The target is a DUF3806 domain-containing protein from Actinomycetes.

Target sequence: MNAAPAFELLRIAKKCVDLVDAQFQRQLDWSVDSLDTLDEVCAELSAVEPLEGERFDLWWQLVGAYTGQVIVETYGGQWITHEQAPGAFAVAVNGITGFPFSVANRVLSREPFKSLASLARSLPAISGRQAE

Starting nanobody, numbered sequentially rather than by an antibody scheme: EVQLVESGGGLVKPGGSLRLSCAASGFTFISYSMAWFRQAPGKEREFVSAISGDGDTKYVDSVKGRFTISRDNAKNSLYLQMNSLRAEDTAVYYCAAFTIDSRGARLIIYWGQGTLVTVSS

All structures and outcomes below are computed predictions, plausible but untested by experiment.

## Phenylalanine 98 to tyrosine

The first mutant changes phenylalanine 98 to tyrosine in the binder's CDR3, and it underperforms the starting design, the initial incumbent, in silico. Phe98 lies against Ala4, Phe7 and Glu8 on a target helix. The mutant cannot be placed reliably on the target, so it is only an inference that the added hydroxyl is hard to accommodate.

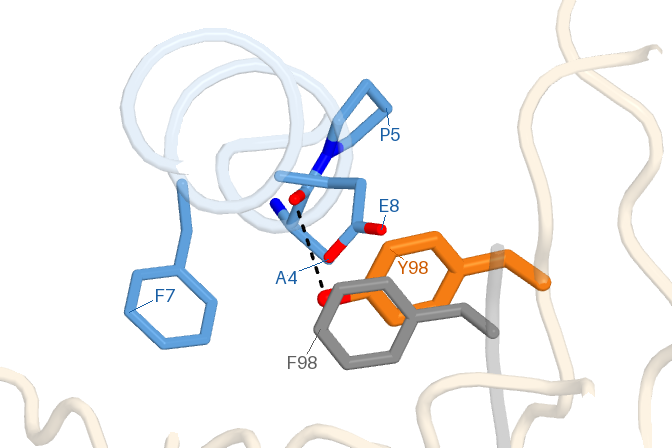
Phenylalanine 98 (gray) to tyrosine (orange), with target Ala4, Pro5, Phe7 and Glu8 in blue. In every panel, a dashed line is a polar contact in that particular model; the discussion ignores those that don't recur across predictions.

## Isoleucine 100 to valine

Changing isoleucine 100 to valine, also in CDR3, gives a mutant that underperforms the incumbent in silico. Ile100 nestles among target Glu8, Leu9, Ile12 and Phe89, while its backbone hydrogen-bonds to Gln61. No dependable complex emerges for valine, which is one carbon smaller and probably fills this largely hydrophobic patch less well.

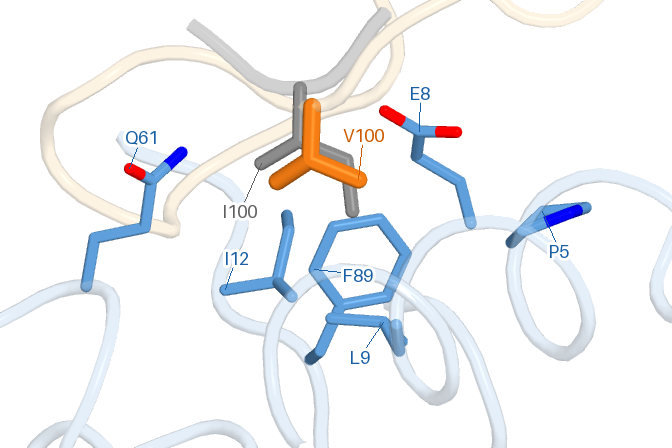
Isoleucine 100 to valine, near target Glu8, Leu9, Ile12 and Phe89.

## Isoleucine 100 to asparagine

With isoleucine 100 changed to asparagine, the design underperforms in silico by a wide margin. Its position on the target is uncertain, but a polar amide would be expected to suit target Leu9, Ile12 and Phe89 poorly. Together with valine, this suggests that size matters here and hydrophobicity matters more.

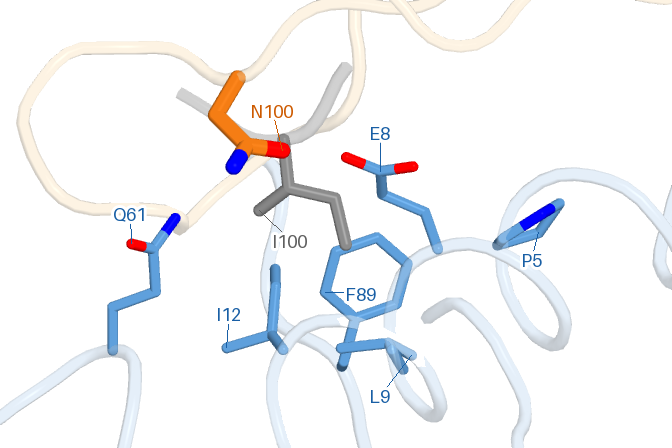
Isoleucine 100 to asparagine, overlaid on the earlier pose beside target Leu9, Ile12 and Phe89.

## Serine 33 to methionine

In CDR1, serine 33 to methionine underperforms the incumbent in silico. Ser33 rests against target Phe7 and hydrogen-bonds to Glu8. Methionine lacks the hydroxyl and needs more room. Either could account for the loss, although the mutant's contacts cannot be assigned with confidence.

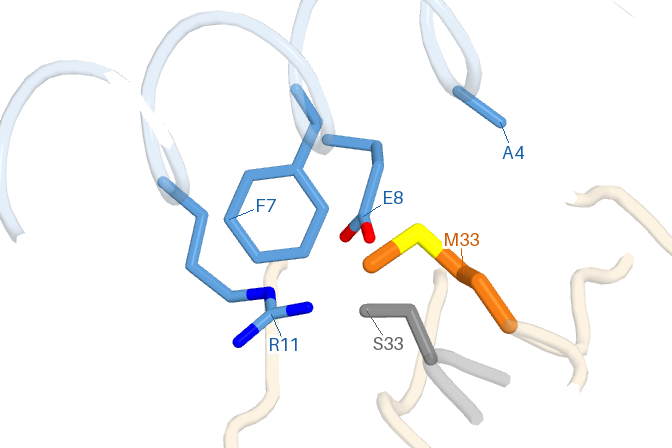
Serine 33 to methionine, with target Ala4, Phe7, Glu8 and Arg11.

## Glycine 104 to threonine

The CDR3 substitution of glycine 104 to threonine greatly outperforms the incumbent in silico and is carried forward. Gly104 has no consistent contact with the target, and Thr104 only grazes target Trp60 and Gly87. Nearby, binder Ala105 settles onto target Trp60, while binder Arg103 loses its salt bridge to target Asp57 and binder Arg106 its backbone hydrogen bond to target Gly87.

These contacts alone hardly explain so large a gain. A β-branched residue restricts the backbone far more than glycine does, so threonine may hold the loop in a shape that fits the target better.

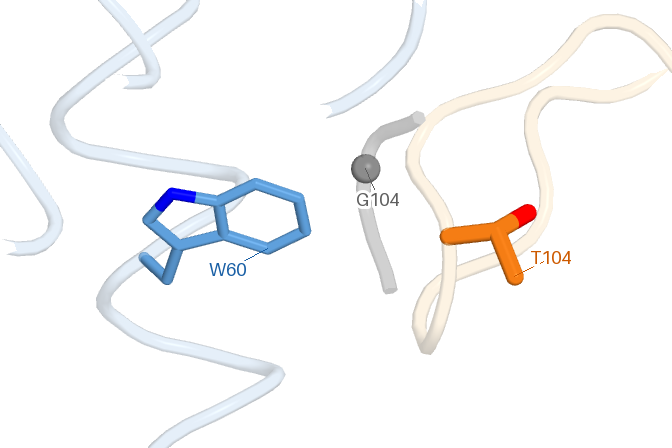
Glycine 104 to threonine beside target Trp60, with the old binder overlaid on the new pose.

## Serine 102 to threonine

Serine 102 to threonine, in CDR3, roughly matches the new incumbent in silico and is not kept. Ser102 brushes target Asp57, Trp60 and Gln61, whereas threonine leans more firmly on Asp57. The extra methyl group appears to be tolerated without adding much.

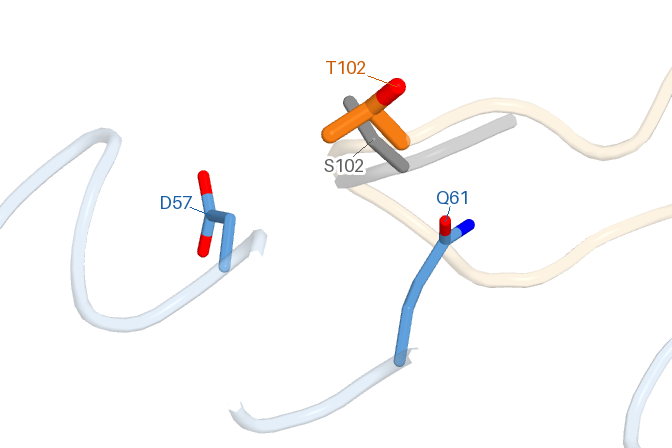
Serine 102 to threonine, with target Asp57 and Gln61.

## Phenylalanine 98 to tyrosine, with Thr104

Repeated in the Thr104 background, phenylalanine 98 to tyrosine underperforms severely in silico. Tyrosine still meets target Ala4 and Glu8 and adds a hydrogen bond to the Ala4 backbone, but it loses contact with target Phe7, as do binder Ser33 and Ser52. Elsewhere, binder Phe47 and Ser52 reach target Ala4 and Arg11 respectively, and binder Arg106 hydrogen-bonds to the backbone of target Pro86. These additions apparently cannot make up for the packing lost around Phe7.

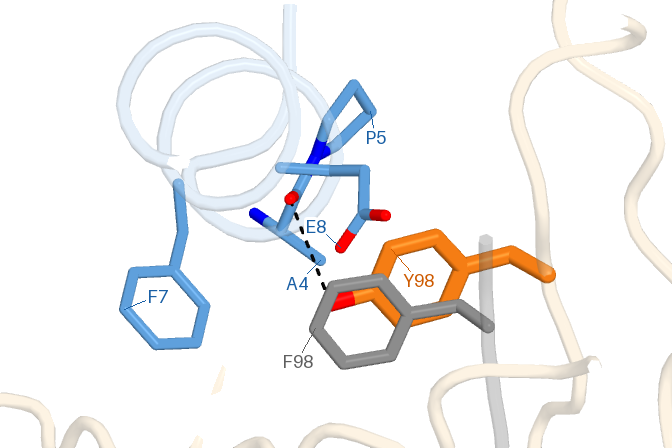
Phenylalanine 98 to tyrosine, alongside target Ala4, Pro5, Phe7 and Glu8.

## Serine 33 to glutamine

The mutant carrying serine 33 to glutamine heavily underperforms the incumbent in silico. It yields no trustworthy arrangement in which to check serine's contacts with target Phe7 and Glu8. Since glutamine can form hydrogen bonds, polarity alone seems insufficient, and a short side chain is probably needed.

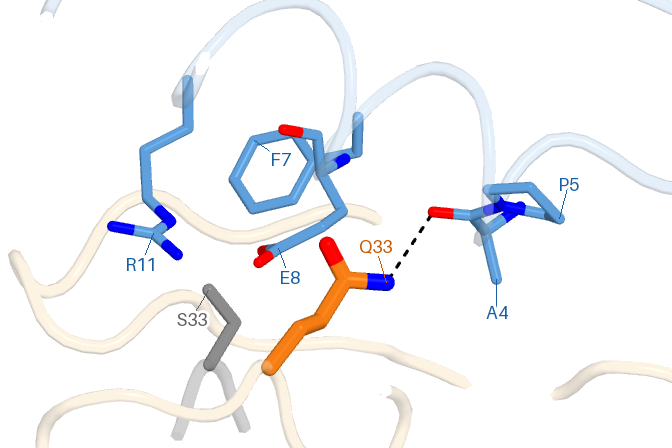
Serine 33 to glutamine, near target Phe7, Glu8 and Arg11.

## Threonine 99 to serine

In silico, threonine 99 to serine underperforms the incumbent. This CDR3 residue skims target Glu8 and Arg11, and serine retains only the faint contact with Glu8. Such marginal contacts explain little, and threonine's branching may instead help to shape the loop.

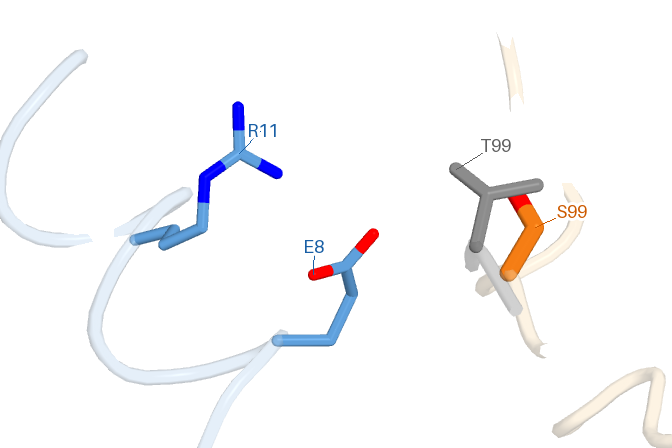
Threonine 99 to serine, with target Glu8 and Arg11.

## Leucine 107 to phenylalanine

Changing leucine 107 to phenylalanine in CDR3 produces a mutant that outperforms the incumbent in silico and replaces it, with Thr104 retained. Leucine engages only target Pro5, whereas phenylalanine spans Ala4 and Pro5 on the helix and Phe89 on a strand. The broad ring plausibly covers more of this nonpolar surface.

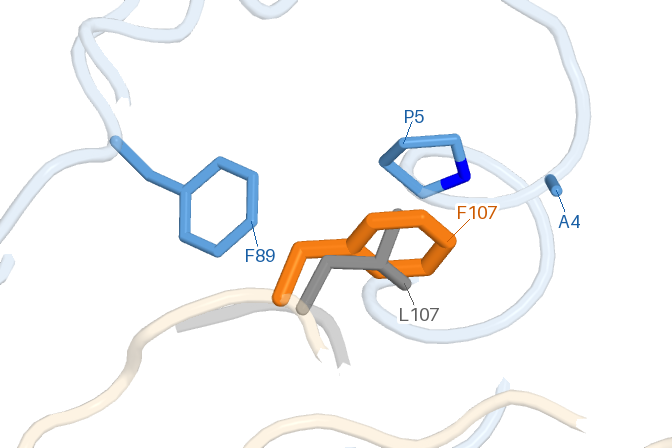
Leucine 107 to phenylalanine, with target Ala4, Pro5 and Phe89.

## Aspartate 101 to glutamate

Aspartate 101 to glutamate, in CDR3, performs about level with the incumbent in silico, so aspartate stays. The backbone hydrogen bond from binder Asp101 to target Gln61 fades to a light contact, while binder Arg103 comes to rest on target Asp57. The two changes may offset each other.

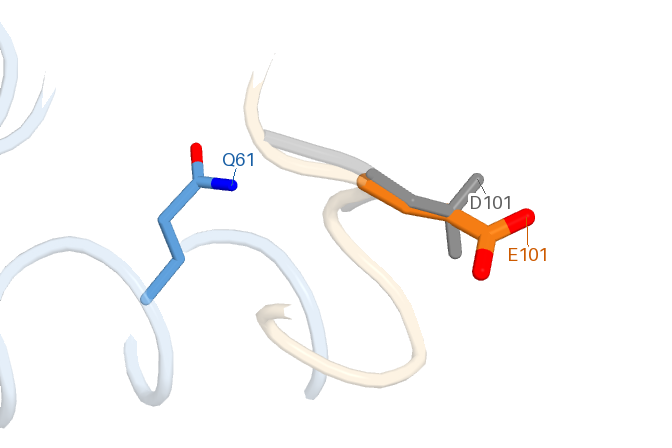
Aspartate 101 to glutamate, beside target Gln61.

## Serine 33 to arginine

Serine 33 to arginine underperforms by a large margin in silico. No credible complex is obtained, but arginine is probably too bulky for serine's place against target Phe7, even with a charge complementary to Glu8. Larger side chains thus fare worse here whether nonpolar, polar or charged.

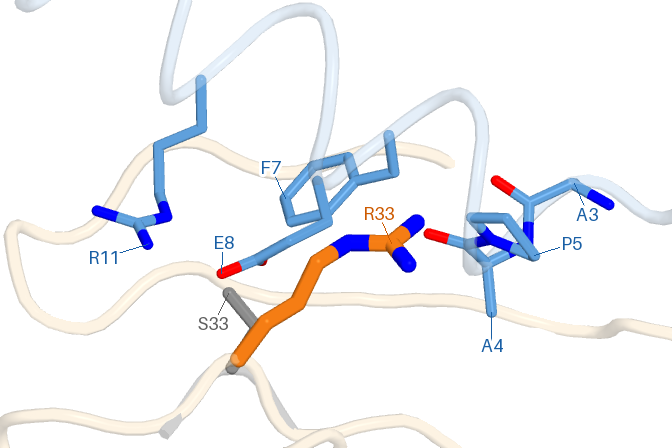
Serine 33 to arginine, overlaid on the earlier pose near target Phe7, Glu8 and Arg11.

## Serine 52 to threonine

In CDR2, changing serine 52 to threonine makes the design underperform the incumbent in silico. Both residues sit against target Phe7 and Arg11, so the contacts do not explain the difference. The added methyl group may be awkward to fit beside Phe7.

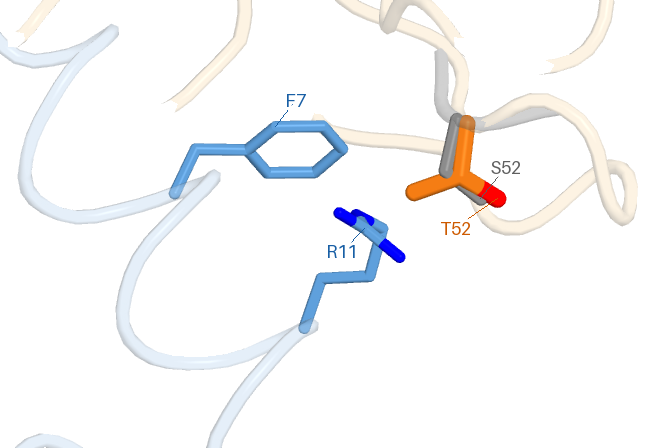
Serine 52 to threonine, with target Phe7 and Arg11.

## Phenylalanine 107 to isoleucine

The substitution of phenylalanine 107 to isoleucine underperforms in silico. Isoleucine gives up target Ala4 and Phe89 and, like leucine, reaches only Pro5. This supports the inference that the ring's reach matters beyond hydrophobicity alone.

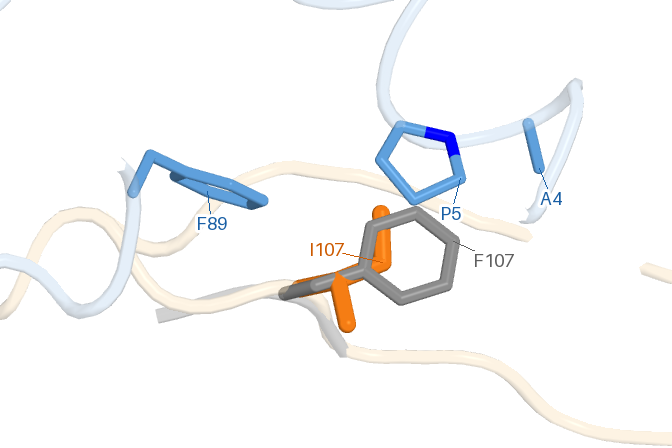
Phenylalanine 107 to isoleucine, with target Ala4, Pro5 and Phe89.

## Aspartate 101 to serine

Changing aspartate 101 to serine leaves performance in silico essentially unchanged, and the incumbent stands. As with glutamate, only a glancing contact replaces the backbone hydrogen bond to target Gln61. Neither that bond nor the negative charge appears essential.

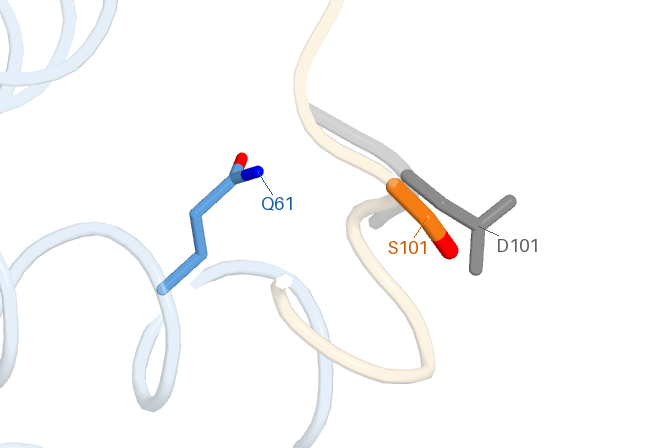
Aspartate 101 to serine, beside target Gln61.

## Phenylalanine 98 to glutamate

With phenylalanine 98 changed to glutamate, the mutant greatly underperforms the incumbent in silico. Its placement is unresolved, but the substitution removes the ring that contacts target Ala4, Phe7 and Glu8. It would also put a negative charge near Glu8, where repulsion is likely.

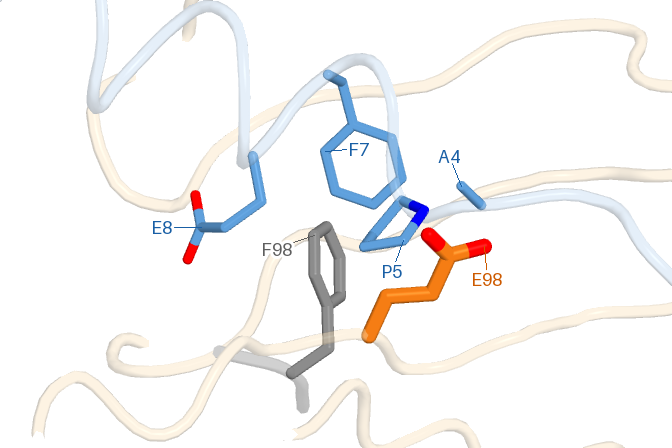
Phenylalanine 98 to glutamate, with target Ala4, Pro5, Phe7 and Glu8.

## Alanine 105 to glycine

Alanine 105 to glycine, in CDR3, is on a par with the incumbent in silico and is not adopted. Alanine presses against target Trp60 and Phe101, whereas glycine makes only light contact with target Trp60, Gln61, Gly87, Ala88 and Phe89. Alanine's methyl group seems dispensable, which cautions against crediting it with the gain from Thr104.

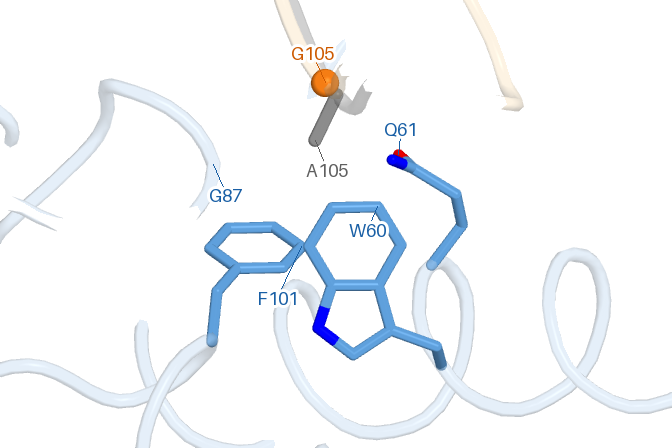
Alanine 105 to glycine, with target Trp60, Gln61, Gly87 and Phe101.

## The resulting design

The best design of the series combines glycine 104 to threonine with leucine 107 to phenylalanine. It far outperforms the starting nanobody in silico, and its interface is predicted with moderate confidence.

Final sequence: EVQLVESGGGLVKPGGSLRLSCAASGFTFISYSMAWFRQAPGKEREFVSAISGDGDTKYVDSVKGRFTISRDNAKNSLYLQMNSLRAEDTAVYYCAAFTIDSRTARFIIYWGQGTLVTVSS

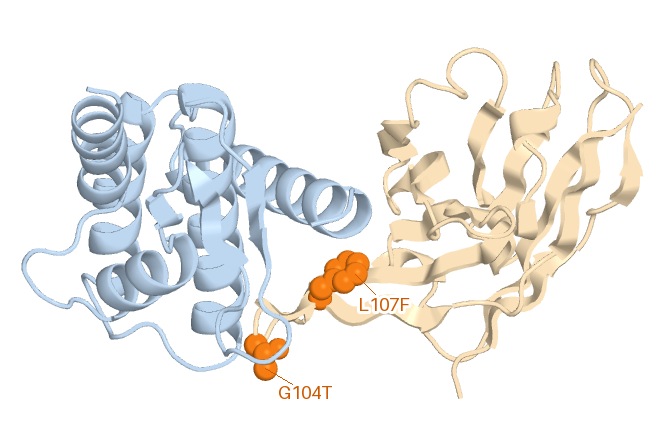
The whole final complex, with the target pale blue, the binder pale orange and the substituted side chains, Thr104 and Phe107, as orange spheres.

The predictions favor a binder that fits closely around the target's N-terminal helix, especially Phe7, which is surrounded by binder Ser33, Ala50, Ser52, Lys58 and Phe98. CDR3 supplies the main hydrophobic contacts, with phenylalanine preferred at 98, isoleucine at 100 and an aromatic ring at 107 that bridges the helix and target Phe89. Small serines are favored at binder positions 33 and 52, and threonines at 99 and 104, perhaps for their effect on loop shape. Binder Phe47 also meets target Ala3, and binder Asp56 forms a salt bridge with target Lys14, although no mutant tests either.

Binder positions 101, 102 and 105 tolerate the modest substitutions tried. The predictions disfavor extra bulk at 33 or 52, a hydroxyl or negative charge at 98, a smaller or polar residue at 100, serine at 99, glycine at 104, and leucine or isoleucine at 107. They also suggest that new hydrogen bonds are a poor exchange for packing around target Phe7.